Target, an ArsR family transcriptional regulator from Actinomycetota: MPTETTSPRTPSGSRSLEHPARADIRLAEVLHALADPMRLRIVRALAAAEGELNCADIELPVSKSTCTHHFRVLREHGVIQQFYRGTAKMNGLRRADLEDLFPGLIDAVLRGAELQARHLGEE

Starting binder, an antibody Fv: VH: EVQLVESGGGLVQPGRSLRLSCAASGFTIIDFNMNWVRQAPGKGLEWVSGILRTGDLTSYADSVQGRFTISRDNGKNSLYLQMNSLRAEDTALYFCAKGGTFDGDPEDRPVWGQGTMVTVSS VL: QSELTQPRSVSGSPGQSVTISCTGSSSDPGGLIAVHWYQQHPGKAPKLLISGASERLSGVPDRFSGSKSGNTASLTISGLQAEDEADYYCQSLNLDTGIKVFGTGTDVTVL

Backbone model:
């Protein structure tokens, strides 16, 4: 659910999700959120997709509750934004916020992940 | 309105080079994933190359790796595909494609150009 | 390069349902990643209908629906209409290689 960040608050009866305001996003928390193989896999998929993805589209090799936990960590630390489209919970990167706050950080992480994946795939 | 216009196609001999351009209007190209997709006459779609908005990370289909280079010029709001060492199997209609973004904004939808034809023949 | 297998063609009368399968060539237990479905009318550029396995883009008719189970994704067109006659392609992402792969394509005919 999208949470109120500085945007209009969703009326009662709508599902919304708590997200940190841009000003409340902290570097250490972003780094913590990215320092897990499953969460890094989520971020790579969101970066490469042609549109928004739901949790099932990424198919992590973990239980559903563990998958939900990983998405919550990414949301609560400001790496992703979640919102509902009908009953589906859709996900995307908060790229503009993260680039504005931490220039080049997400780019470097994704570049490193891509290089590592190519190296392992080549061998 | 969001538009992509490809150009630079034509008839070339095998082994030669060609540079495709894709001029974007109605959006800022650096903000989106961009892709080149080709379709040989009477055949299906083949993804050729992509460049992510994040990190300018590039990727290529195995069939073109090492021969083709994707790039963009933010000042000209344009995407490019440099195609070297062309082969007959590179003959296709080449589409430039803009990816969507995350929020459901109608202006941020995936958009494709009409394509530019490349024919590689002796 | 691997490709995703689709039936060459499917057909149905107006008002019927047709289903197009998209099967990965890999035996990876993780299945297909970030599956998208494209529609292409003759002489036109492809149009994205469904992002991820099941999420219609805004403006796409309700008769289009997608699903995924294991290494197979499906596109169903319920209540087939003449304008649905087109080629349909699935696409997935290989996270290990960074390569995107289209399916072999399916020609949908409305009888």
């Amino acid at each position: 659910m999208p949470t109120e960040t500085t945007s209009p608050r969703t009326p009662s009866g709508s599902r919304s999700l708590e997200h940190p305001a841009r000003a409340d996003i902290r570097l250490a928390e972003v780094l913590h959120a990215l320092a897990d193989p499953m969460r890094l896999r989520i971020v790579r998929a969101l970066a490469a997709a042609e549109g928004e993805l739901n949790c099932a589209d990424i198919e992590l090799p973990v239980s559903k509750s563990t998958c939900t936990h990983h998405f919550r960590v990414l949301r609560e630390h400001g790496v992703i934004q979640q919102f509902y489209r009908g009953t589906a919970k859709m996900n995307g990167l908060r790229r503009a916020d993260l680039e504005d706050l931490f220039p080049g950080l997400i780019d470097a992480v994704l570049r490193g992940a891509e290089l590592q994946a190519r190296h392992l795939g080549e061998e | 309105e969001v538009q992509l216009v490809e150009s630079g196609g034509g008839l070339v001999q095998p082994g030669r080079s060609l540079r495709l351009s894709c001029a974007a209007s109605g959006f800022t190209i650096i903000d989106f994933n961009m892709n080149w997709v080709r379709q040989a006459p009477g055949k299906g779609l083949e993804w050729v190359s992509g460049i992510l908005r994040t990190g300018d990370l590039t990727s290529y289909a195995d069939s073109v790796q090492g021969r083709f280079t994707i790039s963009r010029d933010n000042g000209k709001n344009s995407l490019y595909l440099q195609m070297n060492s062309l082969r007959a199997e590179d003959t296709a209609l080449y589409f430039c494609a803009k990816g969507g973004t995350f929020d459901g904004d109608p202006e941020d939808r995936p958009v494709w150009g009409q394509g530019t034809m490349v024919t590689v023949s002796s | 390069q691997s490709e995703l297998t689709q039936p060459r063609s499917v057909s149905g009368s107006p008002g019927q349902s047709v289903t197009i399968s998209c099967t990965g060539s890999s035996s990876d237990p993780g299945g297909l990643i970030a599956v998208h479905w494209y529609q292409q009318h003759p002489g036109k550029a492809p149009k994205l209908l469904i992002s991820g396995a099941s999420e219609r883009l805004s403006g796409v008719p309700d008769r289009f629906s997608g699903s995924k189970s294991g290494n197979t994704a499906s596109l169903t067109i319920s209540g087939l209409q003449a304008e649905d006659e087109a080629d349909y392609y699935c696409q997935s992402l290989n996270l290990d290689t960074g390569i995107k792969v289209f399916g072999t394509g399916t020609d949908v005919t409305v009888l």

The site centred on the target's loop from E50 to L53. Around it lay a helix carrying R41, R44 and several alanines, an acidic stretch at D57 and E59, a strand surface including F83, and a helical patch near R95. Binder residues are marked HC (heavy chain) or LC (light chain), and unmarked residues are the target's. Numbering is sequential along each chain. Nothing was measured in the lab: all structures and outcomes were computed.

Round 1 changed N to P at HC position 33, in CDR-H1, where the asparagine hydrogen-bonded to the backbone of A47 and A49. Were the binder to take on this edit, the predicted result would be a loss of binding. The variant could not be placed reliably, but proline has no hydrogen-bond donor and probably could not replace those bonds. The starting design remained the parent sequence, the best so far and the base for further edits.

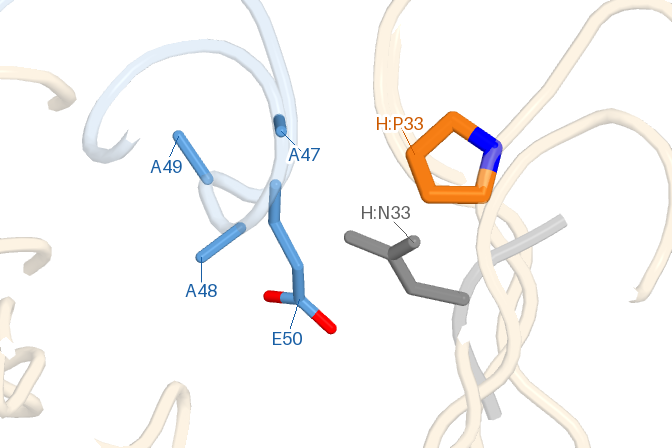
N to P at HC position 33, with the old side chain gray, the new one orange and target A47 to E50 blue. Dashes in these pictures mark polar contacts in a single prediction; the discussion ignores those that don't recur across predictions.

Round 2 changed G to R at both HC position 100 and LC position 30. HC G100 shared a backbone hydrogen bond with E50, while LC G30 only grazed E59. The predicted verdict on binding: worsened. No trustworthy structure emerged, though one or both arginines may have been too bulky for a glycine's place.

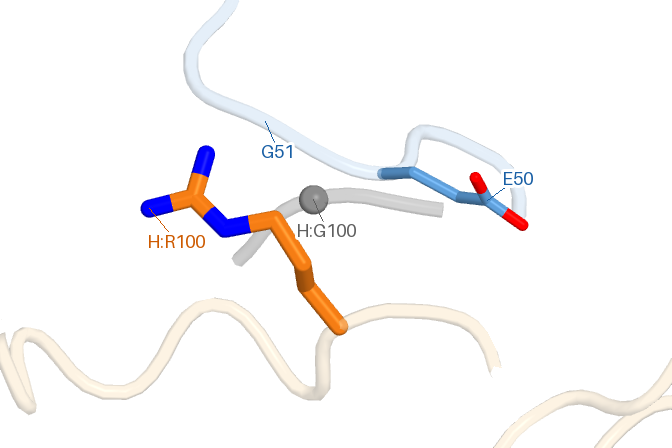
G to R at HC position 100, with target E50 and G51.

Round 3 changed R to Q at HC position 53, in CDR-H2, where the arginine lay against the similarly charged R95. Due to this edit, the modelled interaction was greatly reinforced, and the variant became the parent sequence. Glutamine still rested on R95 and added a hydrogen bond to it through its backbone. HC T54 also bonded to R95, and LC I33 reached I58. Removing charge repulsion probably let the loop settle against the target.

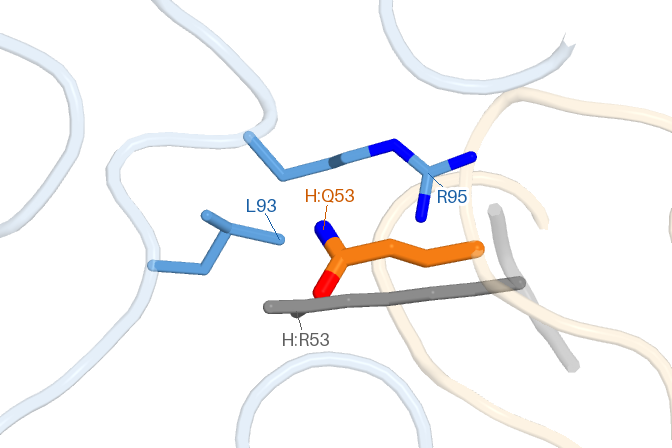
R to Q at HC position 53, with target L93 and R95.

Round 4 changed T to Y at HC position 54 and D to F at HC position 103. The threonine hydrogen-bonded to R95 and touched E99, and the aspartate brushed R9 and F83. Were the binder to adopt both, binding would be expected to improve, so both were carried forward. The tyrosine spread across R95, A96 and E99, whereas the phenylalanine found no consistent partner. Broader coverage of this helix may have helped, but the edits were not tested separately.

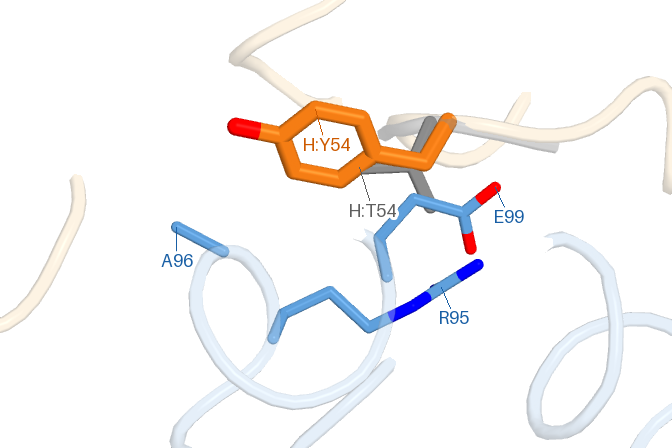
T to Y at HC position 54, with target R95, A96 and E99.

Round 5 changed F to W at HC position 103, which had no lasting contact, and E to L at LC position 55, which rested on M90. The computed verdict on binding: steady, so the parent sequence stayed. Tryptophan likewise found no stable partner, and leucine lay against R85 and M90. Both positions seemed tolerant of substitution.

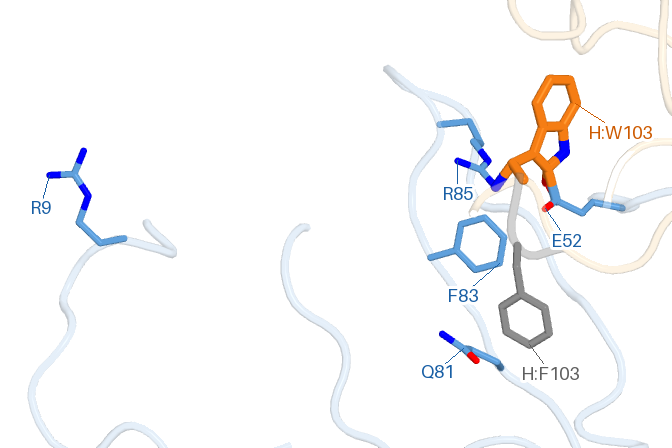
F to W at HC position 103, with target R9, E52, Q81, F83 and R85.

Round 6 changed D to K at HC position 105 and S to T at LC position 51. The aspartate formed a salt bridge with R9, and the framework serine hydrogen-bonded to the backbone of E52. These edits left the predicted interaction essentially undisturbed and were not kept. The lysine held no regular contact and the threonine only skimmed E52, suggesting that neither original bond was essential.

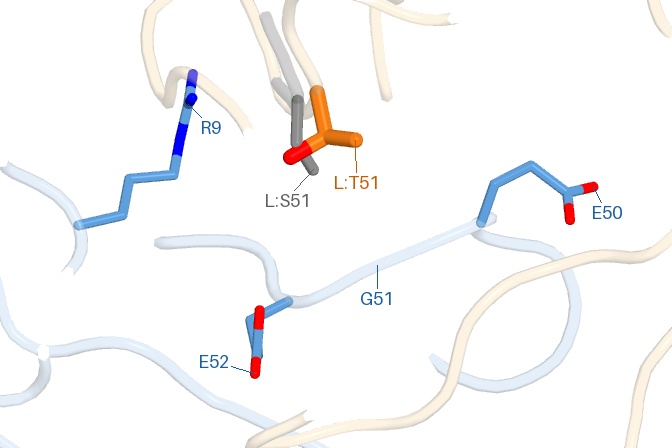
S to T at LC position 51, with target R9, E50, G51 and E52.

Round 7 changed P to K at HC position 110, which lightly touched E50, and L to D at LC position 93, which sat against A48. Were the binder to take on this pair, a large loss of binding would be predicted. The binder docked differently, and neither new residue kept a target contact. A carboxylate probably suited the nonpolar alanine surface poorly, although losing the proline could also have reshaped CDR-H3.

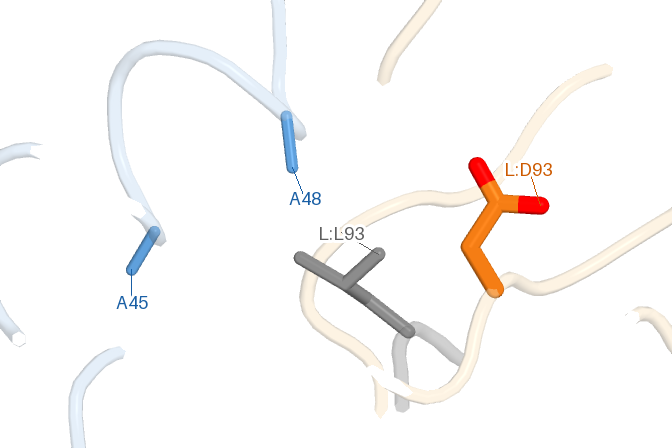
L to D at LC position 93, with target A45 and A48.

Round 8 changed A to M at LC position 34, in CDR-L1. The alanine touched L53 and shared a backbone hydrogen bond with D57. The modelled verdict on binding: worsened. Methionine contacted A49 and L53, but the D57 bond disappeared, as did contacts from LC I33 to E59, LC H36 to E50 and LC S51 to E52. The longer side chain probably displaced the loop, and a new bond from LC E55 to N54 did not compensate.

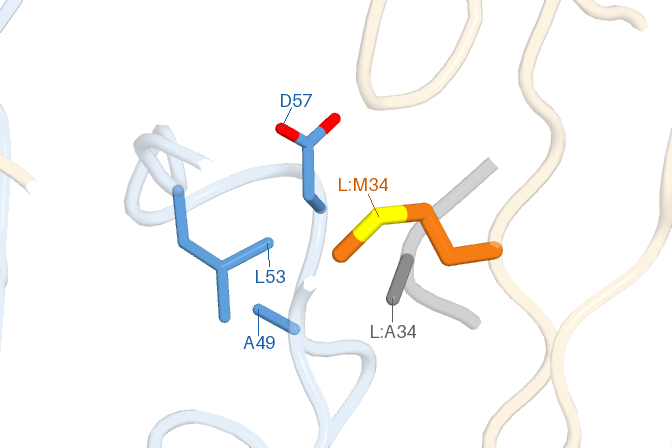
A to M at LC position 34, with target A49, L53 and D57.

Round 9 changed H to R at LC position 36 and G to V at LC position 52. The histidine lay against E50 and bonded to its backbone, while the glycine grazed E52, L53 and D57. With these edits the computed interaction was largely undisturbed, and the parent sequence stood. Arginine formed a salt bridge with E50, and valine met L53 and D57. Those gains may have been offset elsewhere, since HC G100 and LC S51 lost their hydrogen bonds and LC A34 left L53.

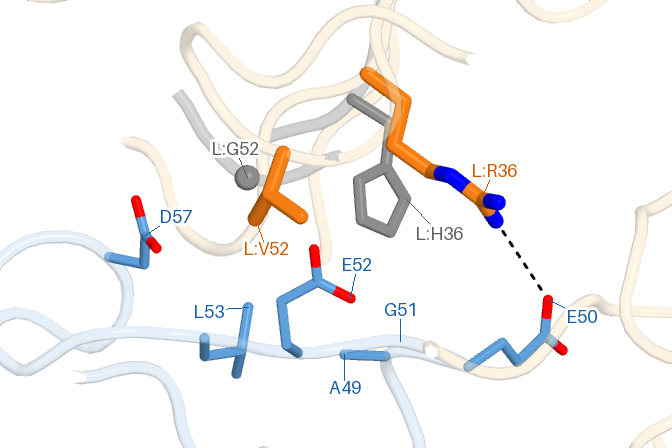
H to R at LC position 36 and G to V at LC position 52, with target A49 to L53 and D57.

Round 10 changed Y to N at HC position 54, which covered R95, A96 and E99, and E to N at LC position 55, which touched M90. Were the binder to adopt these, little change in binding would be expected, and neither was retained. Both asparagines preserved those contacts. HC N54 added a bond from its backbone to R95, LC N55 bonded to D57, and the backbone of HC D56 bonded to D107. An aromatic ring thus appeared unnecessary at HC position 54, at least in this pairing.

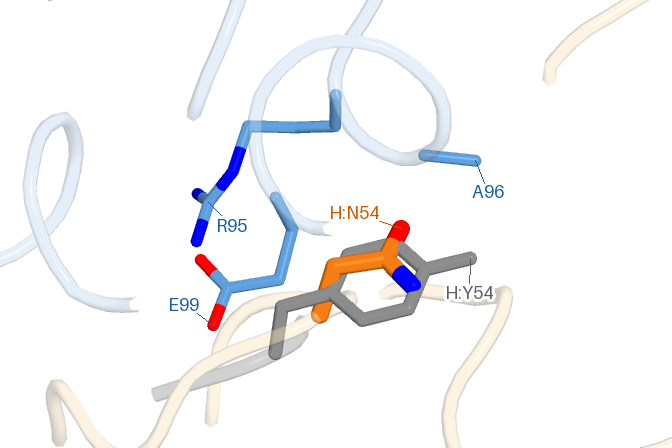
Y to N at HC position 54, with target R95, A96 and E99.

Round 11 changed Q to Y at HC position 53 and G to N at HC position 55. The glutamine leaned on R95 and bonded to it through its backbone, and the glycine scarcely reached R95 and D107. The predicted verdict on binding: much worsened. Tyrosine touched R95 without the hydrogen bond, asparagine pressed on D107, and LC D96 came near the similarly charged E122. Either the ring's bulk or the loss of glycine's flexibility could have strained CDR-H2.

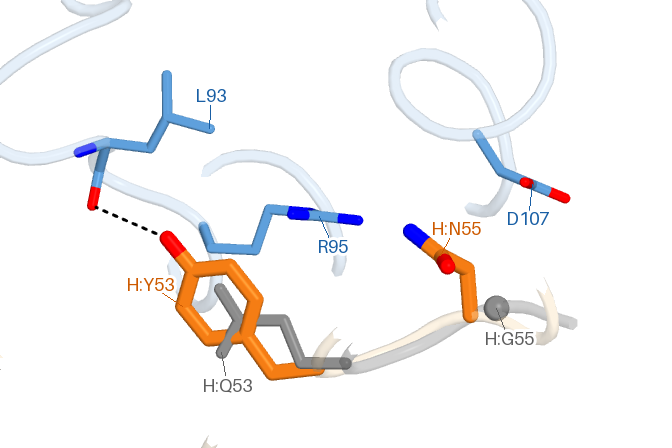
Q to Y at HC position 53 and G to N at HC position 55, with target L93, R95 and D107.

Round 12 changed H to K at LC position 36 and L to V at LC position 95. The histidine engaged E50 and its backbone, while the leucine lay across R41, R44 and A45, its backbone bonded to R44. Due to these edits, the predicted interaction was reinforced, and both entered the parent sequence. Lysine bonded to the backbone of A49 and E50, and valine kept leucine's contacts. HC N33 traded its A49 bond for one to E50, and LC A34 reached A49, although HC G100 and LC S51 lost their hydrogen bonds. A better fit around A49 and E50 was a plausible cause, but neither edit could be credited alone.

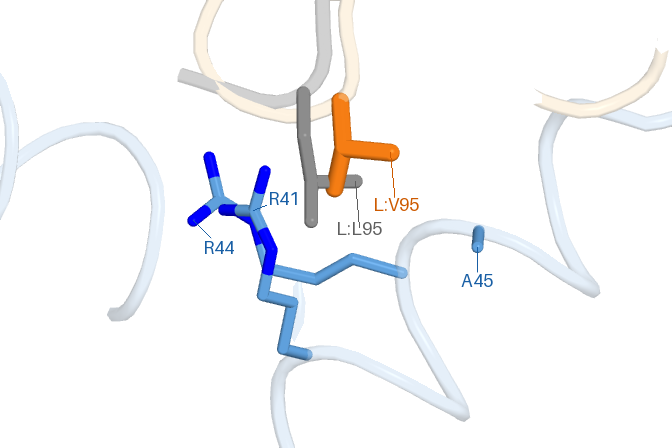
L to V at LC position 95, with target R41, R44 and A45.

Round 13 changed Q to R at HC position 53, whose backbone bonded to R95, and Y to S at HC position 54, which spanned R95, A96 and E99. Were the binder to take on both, the predicted loss of binding would be large. Arginine again put positive charge beside R95, and serine touched D107 instead of the tyrosine's partners. At A48, HC L52 gained a contact and LC K100 lost its bond. Repulsion was a likely contributor, consistent with round 3.

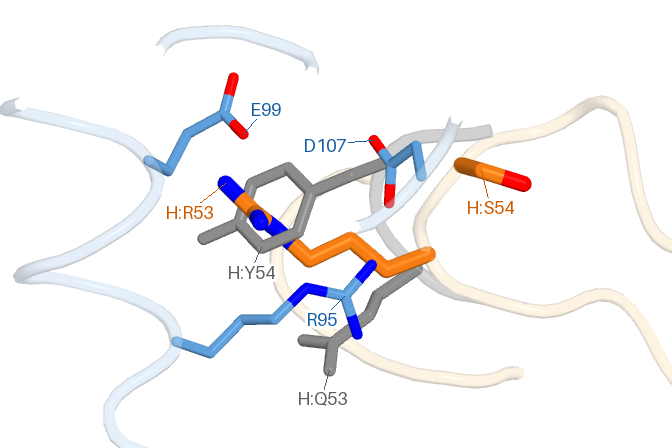
Q to R at HC position 53 and Y to S at HC position 54, with the old binder overlaid on the new pose beside target R95, E99 and D107.

Round 14 changed I to Q at LC position 33, which rested on I58 and E59, and V to Q at LC position 95, which contacted R41, R44 and A45. The computed verdict on binding: much worsened. LC Q33 merely brushed D57 and E59. LC Q95 kept A45 and bonded to the backbone of D57, but left both arginines. The bonds from HC N33 to E50 and LC A34 to D57 also vanished. Flexible polar side chains seemed poor substitutes for branched nonpolar ones at one or both positions.

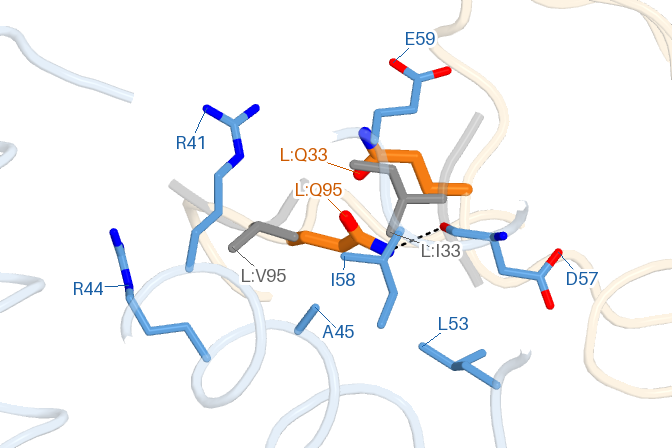
I to Q at LC position 33 and V to Q at LC position 95, with target R41, R44, A45 and D57 to E59.

The best design was the parent sequence from round 12, predicted with a confident interface to bind far better than the start. It differed by HC Q53, HC Y54, HC F103, LC K36 and LC V95.

Its sequence: VH: EVQLVESGGGLVQPGRSLRLSCAASGFTIIDFNMNWVRQAPGKGLEWVSGILQYGDLTSYADSVQGRFTISRDNGKNSLYLQMNSLRAEDTALYFCAKGGTFFGDPEDRPVWGQGTMVTVSS VL: QSELTQPRSVSGSPGQSVTISCTGSSSDPGGLIAVKWYQQHPGKAPKLLISGASERLSGVPDRFSGSKSGNTASLTISGLQAEDEADYYCQSLNVDTGIKVFGTGTDVTVL

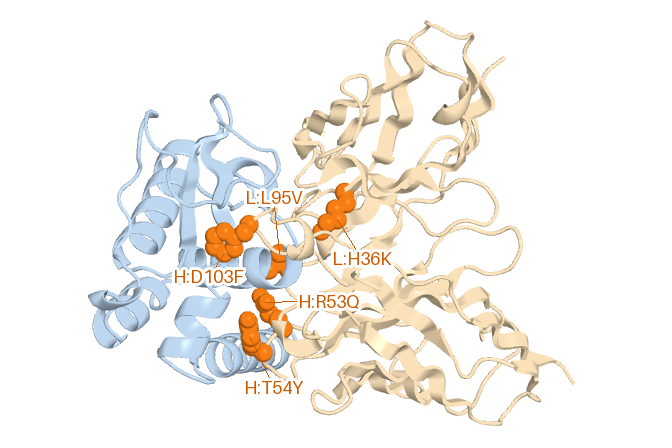
The final complex, with the target pale blue, the binder pale orange and side chains that differ from the start as orange spheres.

Overall, the predictions favored hydrogen-bond donors and positive charge around E50, supplied by HC N33, HC N35, LC K36 and LC K100. Beside R95 they favored neutral glutamine at HC position 53, the only gain isolated by a single edit, followed by a residue covering R95, A96 and E99, such as tyrosine or asparagine. They preferred a small side chain at LC position 34 and, on the evidence of paired edits, branched nonpolar ones at LC positions 33, 93 and 95. Other modelled contacts went untested, including HC F102 on the F83 surface and salt bridges from LC K68 to E59 and LC D96 to R41 and R44.

The predictions disfavored positive charge beside R95, proline at HC position 33 and bulk at LC position 34. Less certainly, because these edits came in pairs, they also disfavored an acid against A48, polar replacements for the LC's nonpolar contacts, tyrosine at HC position 53, and larger residues in place of HC G55, HC G100 or LC G30.